The target is a PCI domain-containing protein from a Candidatus Lokiarchaeota archaeon: MNIEEFIKQLNKAQDLMSQEKYKEAIVLLEELKEIDKETNLNYNLTHRLYQLSSNCQSLYNQKIILMHINEISKNSTSLTLQKLNQILKDEFKINLEEKILVREIELLILRGLLSCRIEDNKILF

The starting binder is a nanobody: QVQLVESGGGSVQAGGSLRLSCAASGKTDGVNYMGWFRQAPGKEREGVAALELVLGFTYYADSVKGRFTVSLDNAKNTVYLQMNSLKPEDTALYYCAALDENPDDDDDSGPKLYWGQGTQVTVSA

Modelled complex:
């Protein structure tokens, strides 16, 4: 695969992410990682590839987190970060450090999708 | 810590346009996301728009989609909110926010949102 074709595939992955097709984008980005290991075409393309992959995983995590927080907030005024992280781990096999979980929640707040705050390792609705 | 200064607020008739600016200075090396919030008197603060600064992903509240555009000036560490087709309901104090992913290089406290002081937007009928 040449540089021009690799860029086209990165653009396709970014388009899939813009359409909220995160699982499809992850599949494509993982394929591109295997190609990059064998060819190592360009440092800047490798950097963009891993930035897209990280961002795509973050957006997928945010989608799952938002779905569960919206359900829990109907019946509760708070939720601990530890409890949420356990749900993500057990039900979705999403393994996050707590600081990364905080990041995903802060991004949901910044995006205007979540109206809560984090205080003393709790999410307050 | 990052310093955020909003400008460009003012009074405009319904249907008019305004452009808000948010200049980031100080510690900006960990800031990869910036966004806009607003708060009307007697209401809770709500998210309006956000921008991922590296890959260019944008996010909008449903109430402003198609009317507002968030963008970055690459040369100035400045995020803009272009507000078109303004309505009286858009009247609020508008705040800039930034997520610093590592606000203290020696601290494991994790990511944190930082806020500007706000700029007033008033839309008359």
């Amino acid at each position: 695969m040449n540089i021009e074709e690799f860029i086209k595939q990165l653009n396709k992955a970014q388009d899939l992410m813009s359409q909220e097709k995160y699982k499809e984008a992850i599949v494509l980005l993982e394929e591109l990682k295997e190609i990059d290991k064998e060819t190592n075409l360009n440092y800047n393309l490798t950097h963009r590839l891993y930035q897209l992959s990280s961002n795509c995983q973050s957006l997928y995590n945010q989608k799952i987190i938002l779905m569960h927080i919206n359900e829990i907030s109907k019946n509760s005024t708070s939720l601990t970060l530890q409890k949420l992280n356990q749900i993500l781990k057990d039900e979705f096999k999403i393994n996050l450090e707590e600081k990364i979980l905080v990041r995903e929640i802060e991004l949901l707040i910044l995006r205007g999708l979540l109206s809560c705050r984090i205080e003393d390792n709790k999410i307050l609705f | 810590q990052v310093q955020l200064v909003e400008s460009g607020g003012g009074s405009v008739q319904a249907g008019g346009s305004l452009r808000l600016s948010c200049a980031a200075s100080g510690k900006t090396d960990g800031v990869n996301y910036m966004g806009w919030f607003r708060q009307a008197p007697g209401k809770e603060r709500e998210g309006v728009a956000a921008l991922e600064l590296v890959l260019g992903f944008t996010y909008y509240a449903d109430s402003v989609k198609g009317r507002f555009t968030v963008s970055l000036d690459n040369a100035k560490n400045t995020v803009y909110l272009q507000m078109n087709s303004l309505k009286p309901e858009d009247t609020a104090l508008y705040y800039c926010a930034a997520l610093d992913e590592n606000p203290d290089d020696d601290d494991d406290s994790g990511p944190k949102l930082y806020w500007g002081q706000g700029t007033q937007v008033t839309v008359s009928a």

The site is mostly helical. Target Leu52, Leu59, Leu107 and Leu110 offer nonpolar surface, alongside polar Gln14 and Asn55 and charged Lys99, Arg103, Glu106 and Arg111. Numbering runs sequentially along each chain, with no antibody scheme.

All structures and outcomes here are computed, not measured. Each mutant is compared with its parent, the best design so far, and mutations carry forward only where stated.

## Mutant 1: positions 59 and 111

Changing tyrosine 59 to threonine and proline 111 to arginine is predicted to impair binding. Binder Thr59 hydrogen-bonds to the backbone of target Arg111 but gives up target Leu59, while the new arginine forms a salt bridge with target Glu104. The nanobody shifts and its Tyr33 loses target Asn55 and Leu110, which may outweigh the polar gains.

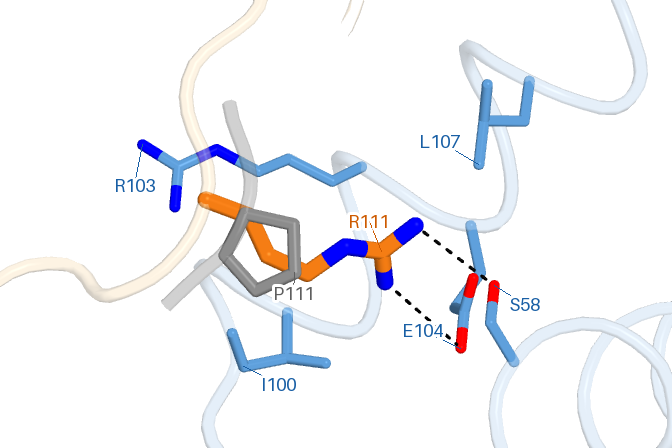
Proline 111 to arginine near target Ser58, Arg103 and Glu104, with the old binder laid onto the new pose (old side chain gray, new orange, target blue). In every panel, a dashed line is a polar contact in that particular model; only those that persist from model to model count as bonds in the text.

## Mutant 2: positions 54 and 99

Valine 54 to methionine with leucine 99 to phenylalanine is predicted to be severely damaging. In the parent, Val54 grazes target Gln51 and Leu99 rests against target Glu106 and Leu107. The larger side chains may not fit, but the mutant cannot be placed reliably enough to tell.

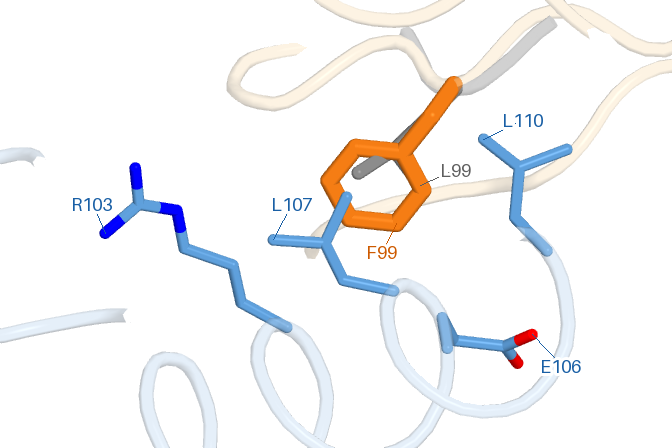
Leucine 99 to phenylalanine, with target Glu106, Leu107 and Leu110.

## Mutant 3: positions 55, 110 and 113

Together, leucine 55 to threonine, glycine 110 to tyrosine and leucine 113 to valine are predicted to impair binding. Binder Tyr110 adds a hydrogen bond to target Glu98. However, the threonine no longer reaches target Gln51 or Asn55, nor the valine target Ile109 or Leu110, so lost packing probably dominates.

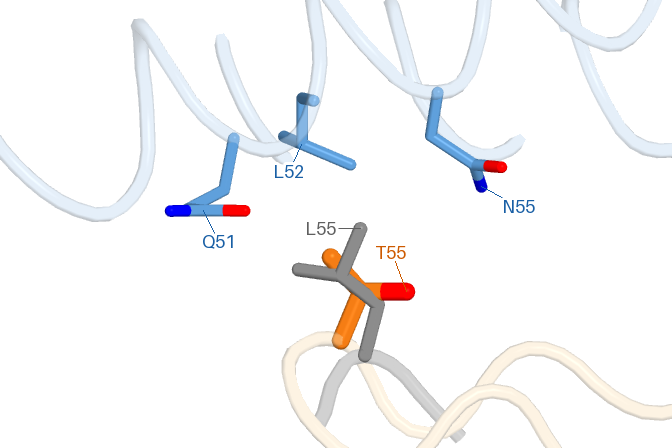
Leucine 55 to threonine beside target Gln51, Leu52 and Asn55.

## Mutant 4: position 59

Tyrosine 59 to phenylalanine is predicted to improve binding, and this mutant becomes the parent. The CDR2 ring still lies against target Leu59 and Arg111, and binder Ala50 now meets that arginine too. Removing the hydroxyl plausibly suits a surface made of leucine and an arginine's aliphatic stem.

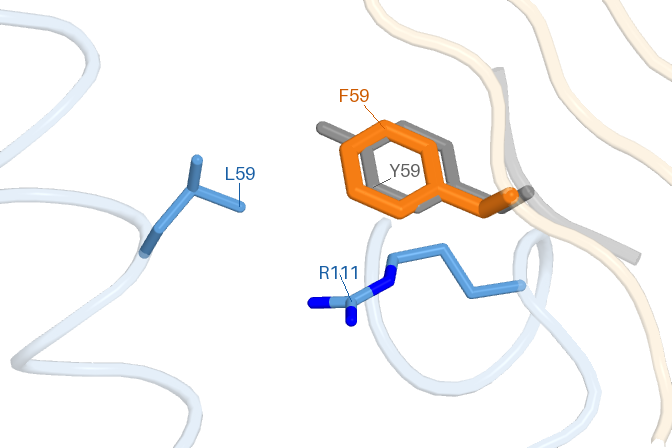
Tyrosine 59 to phenylalanine beside target Leu59 and Arg111.

## Mutant 5: positions 33, 35 and 59

Combining tyrosine 33 to leucine, glycine 35 to valine and phenylalanine 59 to asparagine is predicted to impair binding greatly. The nanobody repositions, with its residue 33 moving from target Leu107 to Leu110 and Arg111, and its Val35 meeting target Leu110. Binder Asn59 hydrogen-bonds to the target backbone but leaves target Leu59. The lost ring and crowding near target Leu110 are both possible causes.

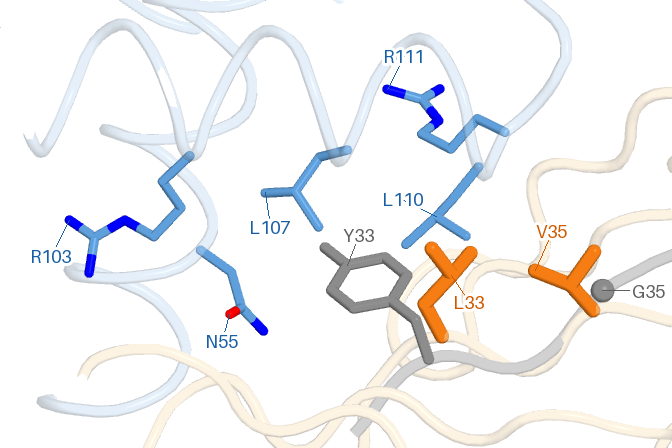
Tyrosine 33 to leucine and glycine 35 to valine, with target Leu107, Leu110 and Arg111.

## Mutant 6: positions 33 and 111

Tyrosine 33 to histidine with proline 111 to serine is predicted to be advantageous, and both carry forward. In CDR1, His33 touches target Leu107 and Leu110, where the parent's tyrosine reaches only the former. In CDR3, Ser111 stays against target Arg103 and trades contact with target Lys99 for a hydrogen bond to Glu106, which proline cannot donate. Either mutation could supply the benefit.

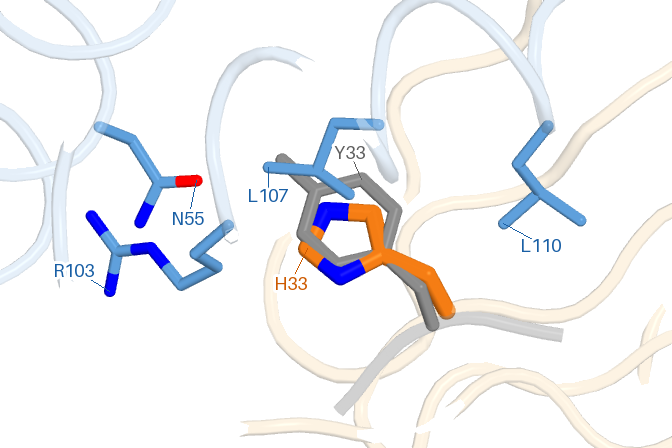
Tyrosine 33 to histidine near target Leu107 and Leu110.

## Mutant 7: position 113

On its own, leucine 113 to valine is predicted to be highly damaging. The binder's leucine spans target Glu106, Ile109 and Leu110, whereas valine keeps only Glu106. Both are hydrophobic, so reach appears to be what matters against this helix.

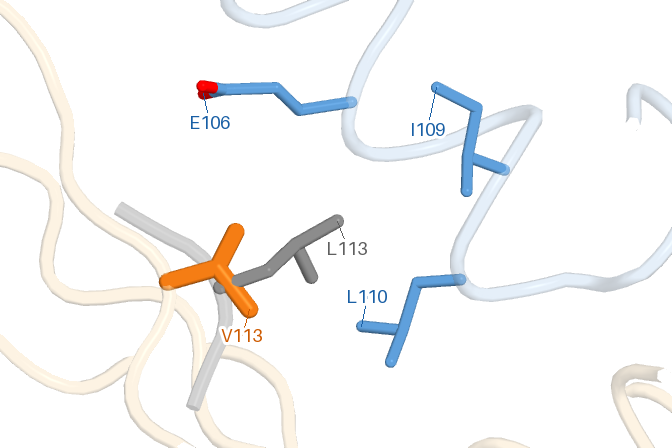
Leucine 113 to valine beside target Glu106, Ile109 and Leu110.

## Mutant 8: positions 50, 108 and 112

Alanine 50 to arginine, aspartate 108 to asparagine and lysine 112 to serine are jointly predicted to impair binding severely. No dependable structure of the complex emerges. The parent's Asp108 and Lys112 have little or no target contact, but its Ala50 sits against target Leu110 and Arg111. That makes a bulky, positive arginine the likeliest cause, though it is not tested alone.

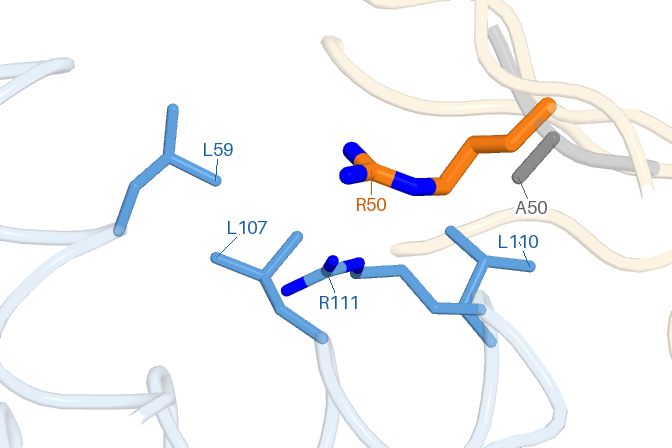
Alanine 50 to arginine, with target Leu110 and Arg111.

## Mutant 9: position 102

Asparagine 102 to aspartate is predicted to be tolerated, with essentially no change, and the parent stays. Neither residue makes a lasting target contact from this CDR3 position, which may be why the added charge matters little.

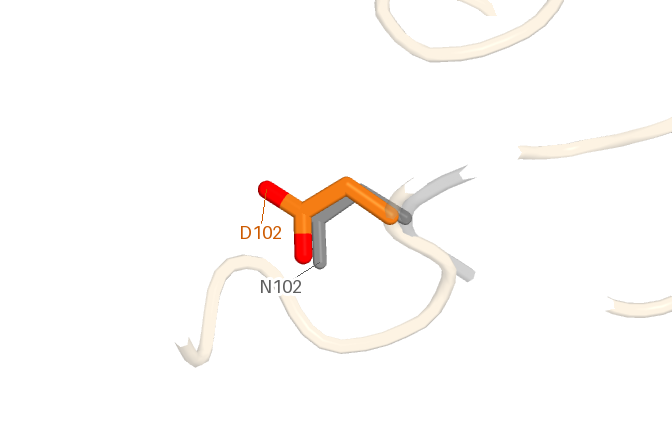
Asparagine 102 to aspartate, with no target residue close enough to draw.

## Mutant 10: positions 54 and 111

Pairing valine 54 to leucine with serine 111 to asparagine is predicted to be damaging. Binder Leu54 meets target Gln51 more fully, while Asn111 hydrogen-bonds to the backbone of target Lys99 instead of to Glu106. Binder Leu55 and Asp107 lose backbone hydrogen bonds, suggesting that the larger residues disturb their neighbors.

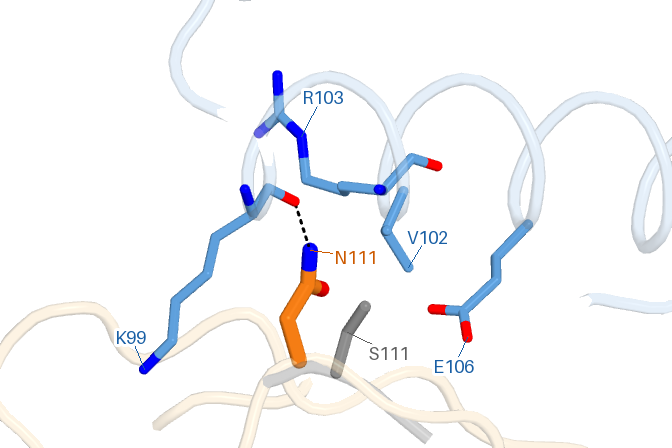
Serine 111 to asparagine near target Lys99, Arg103 and Glu106.

## Mutant 11: positions 59, 108 and 111

This mutant changes phenylalanine 59 to tyrosine, aspartate 108 to proline and serine 111 to proline, and is predicted to impair binding. The tyrosine keeps the same partners, and binder Pro108 only brushes target Lys99. Hydrogen bonds from binder position 111 to target Glu106 and from binder Asp107 to target Lys99 disappear, a possible source of the cost.

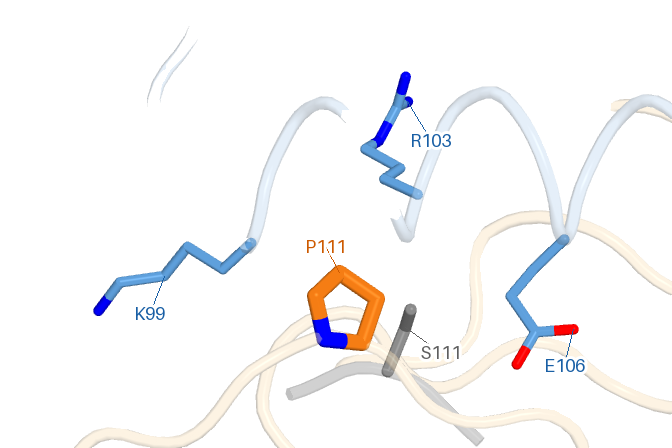
Serine 111 to proline near target Lys99, Arg103 and Glu106.

## Mutant 12: positions 55, 97 and 109

Leucine 55 to phenylalanine, alanine 97 to isoleucine and serine 109 to threonine are together predicted to improve binding, giving a new parent. Binder Phe55 keeps the leucine's contacts and adds packing against target Gln14. Binder Ile97 settles onto target Leu110, which alanine hardly reaches, while the threonine has no stable partner. Binder Glu52 also gains a hydrogen bond to target Asn55. Fuller packing is a reasonable explanation, but no mutation is isolated.

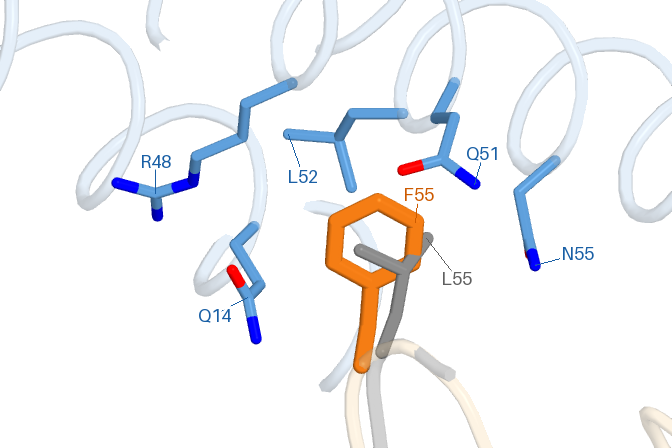
Leucine 55 to phenylalanine among target Gln14, Gln51, Leu52 and Asn55.

## Mutant 13: position 59

Mutating phenylalanine 59 to glutamine is predicted to impair binding sharply. The mutant's placement is uncertain, so its contacts are unknown. A flexible amide presumably cannot replace the ring against target Leu59 and Arg111.

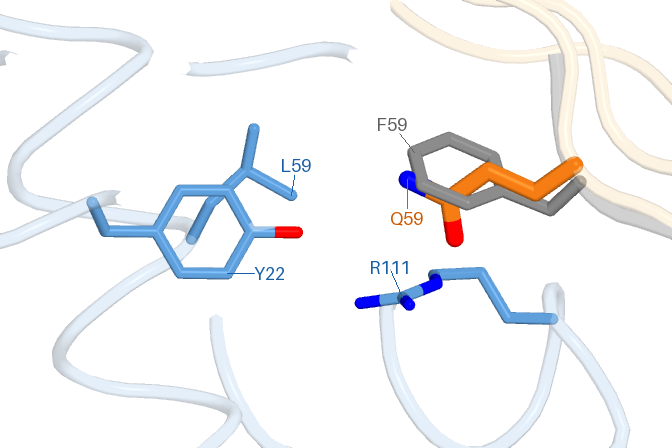
Phenylalanine 59 to glutamine, laid onto the parent's pose, with target Tyr22, Leu59 and Arg111.

## Mutant 14: position 34

Methionine 34 to tyrosine is predicted to be very damaging. Both residues merely skim target Leu110, and binder Glu52 loses its packing against target Asn55. These contacts do not explain so large an effect.

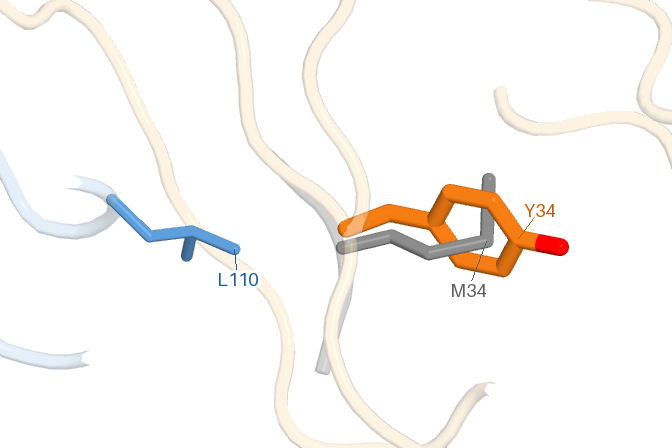
Methionine 34 to tyrosine near target Leu110.

## Mutant 15: positions 59 and 111

Reverting phenylalanine 59 to tyrosine and serine 111 to proline is predicted to impair binding. The tyrosine loses target Leu59, and the proline loses the hydrogen bond to target Glu106. Binder Glu52 also stops bonding to target Asn55. This echoes mutant 11 without its extra proline.

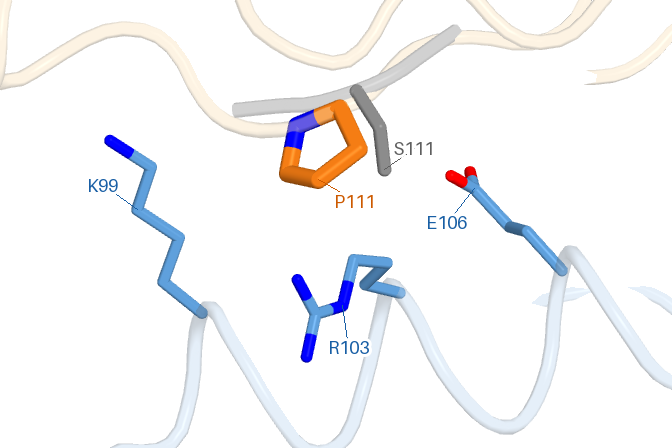
Serine 111 to proline beside target Lys99, Arg103 and Glu106.

## Mutant 16: position 55

Phenylalanine 55 to asparagine is predicted to be strongly damaging. The new residue keeps its backbone bond to target Gln14 and hydrogen-bonds to target Asn55, but its packing shrinks to target Leu52 alone. The polar bond seems a poor exchange for the ring's broad coverage.

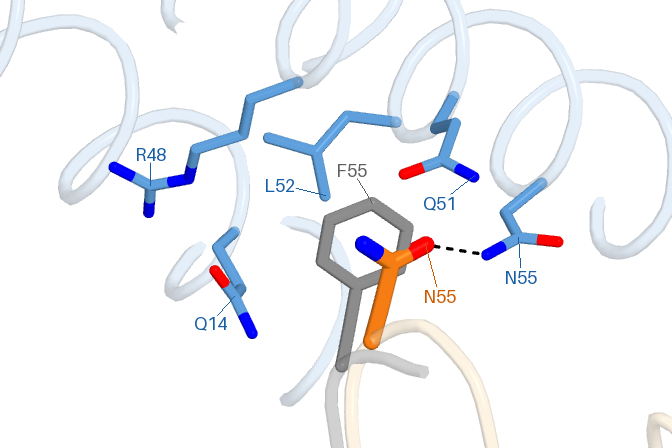
Phenylalanine 55 to asparagine among target Gln14, Gln51, Leu52 and Asn55.

## What the predictions favor

The best design is mutant 12, with a confidently modelled interface and far better predicted binding than the start: QVQLVESGGGSVQAGGSLRLSCAASGKTDGVNHMGWFRQAPGKEREGVAALELVFGFTFYADSVKGRFTVSLDNAKNTVYLQMNSLKPEDTALYYCIALDENPDDDDDTGSKLYWGQGTQVTVSA

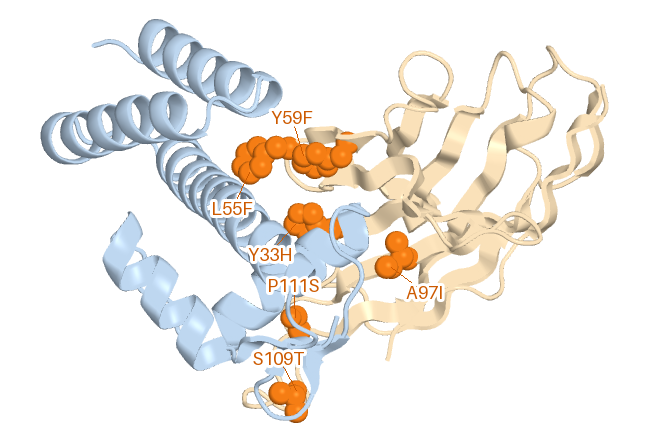
The final complex, target pale blue and binder pale orange, with side chains that differ from the start as orange spheres.

It carries the new residues His33, Phe55, Phe59, Ile97, Thr109 and Ser111. The predictions favor nonpolar rings in CDR2: Phe55 and Phe57 over target Gln14, Leu52 and Asn55, and Phe59 against target Leu59 and Arg111. Along target Glu106 to Leu110, they favor close packing by binder His33, Phe37, Ile97, Leu99 and especially Leu113, with a small hydrogen-bond donor at binder position 111. Single mutations support the choices at 55, 59 and 113, whereas those at 33, 97 and 111 rest on combinations.

On the binder, the predictions disfavor polar amides at 55 or 59, a shorter side chain at 113 and tyrosine at 34. Less certainly, they also disfavor added bulk at 50, 54 or 99. New hydrogen bonds repeatedly fail to make up for lost hydrophobic packing.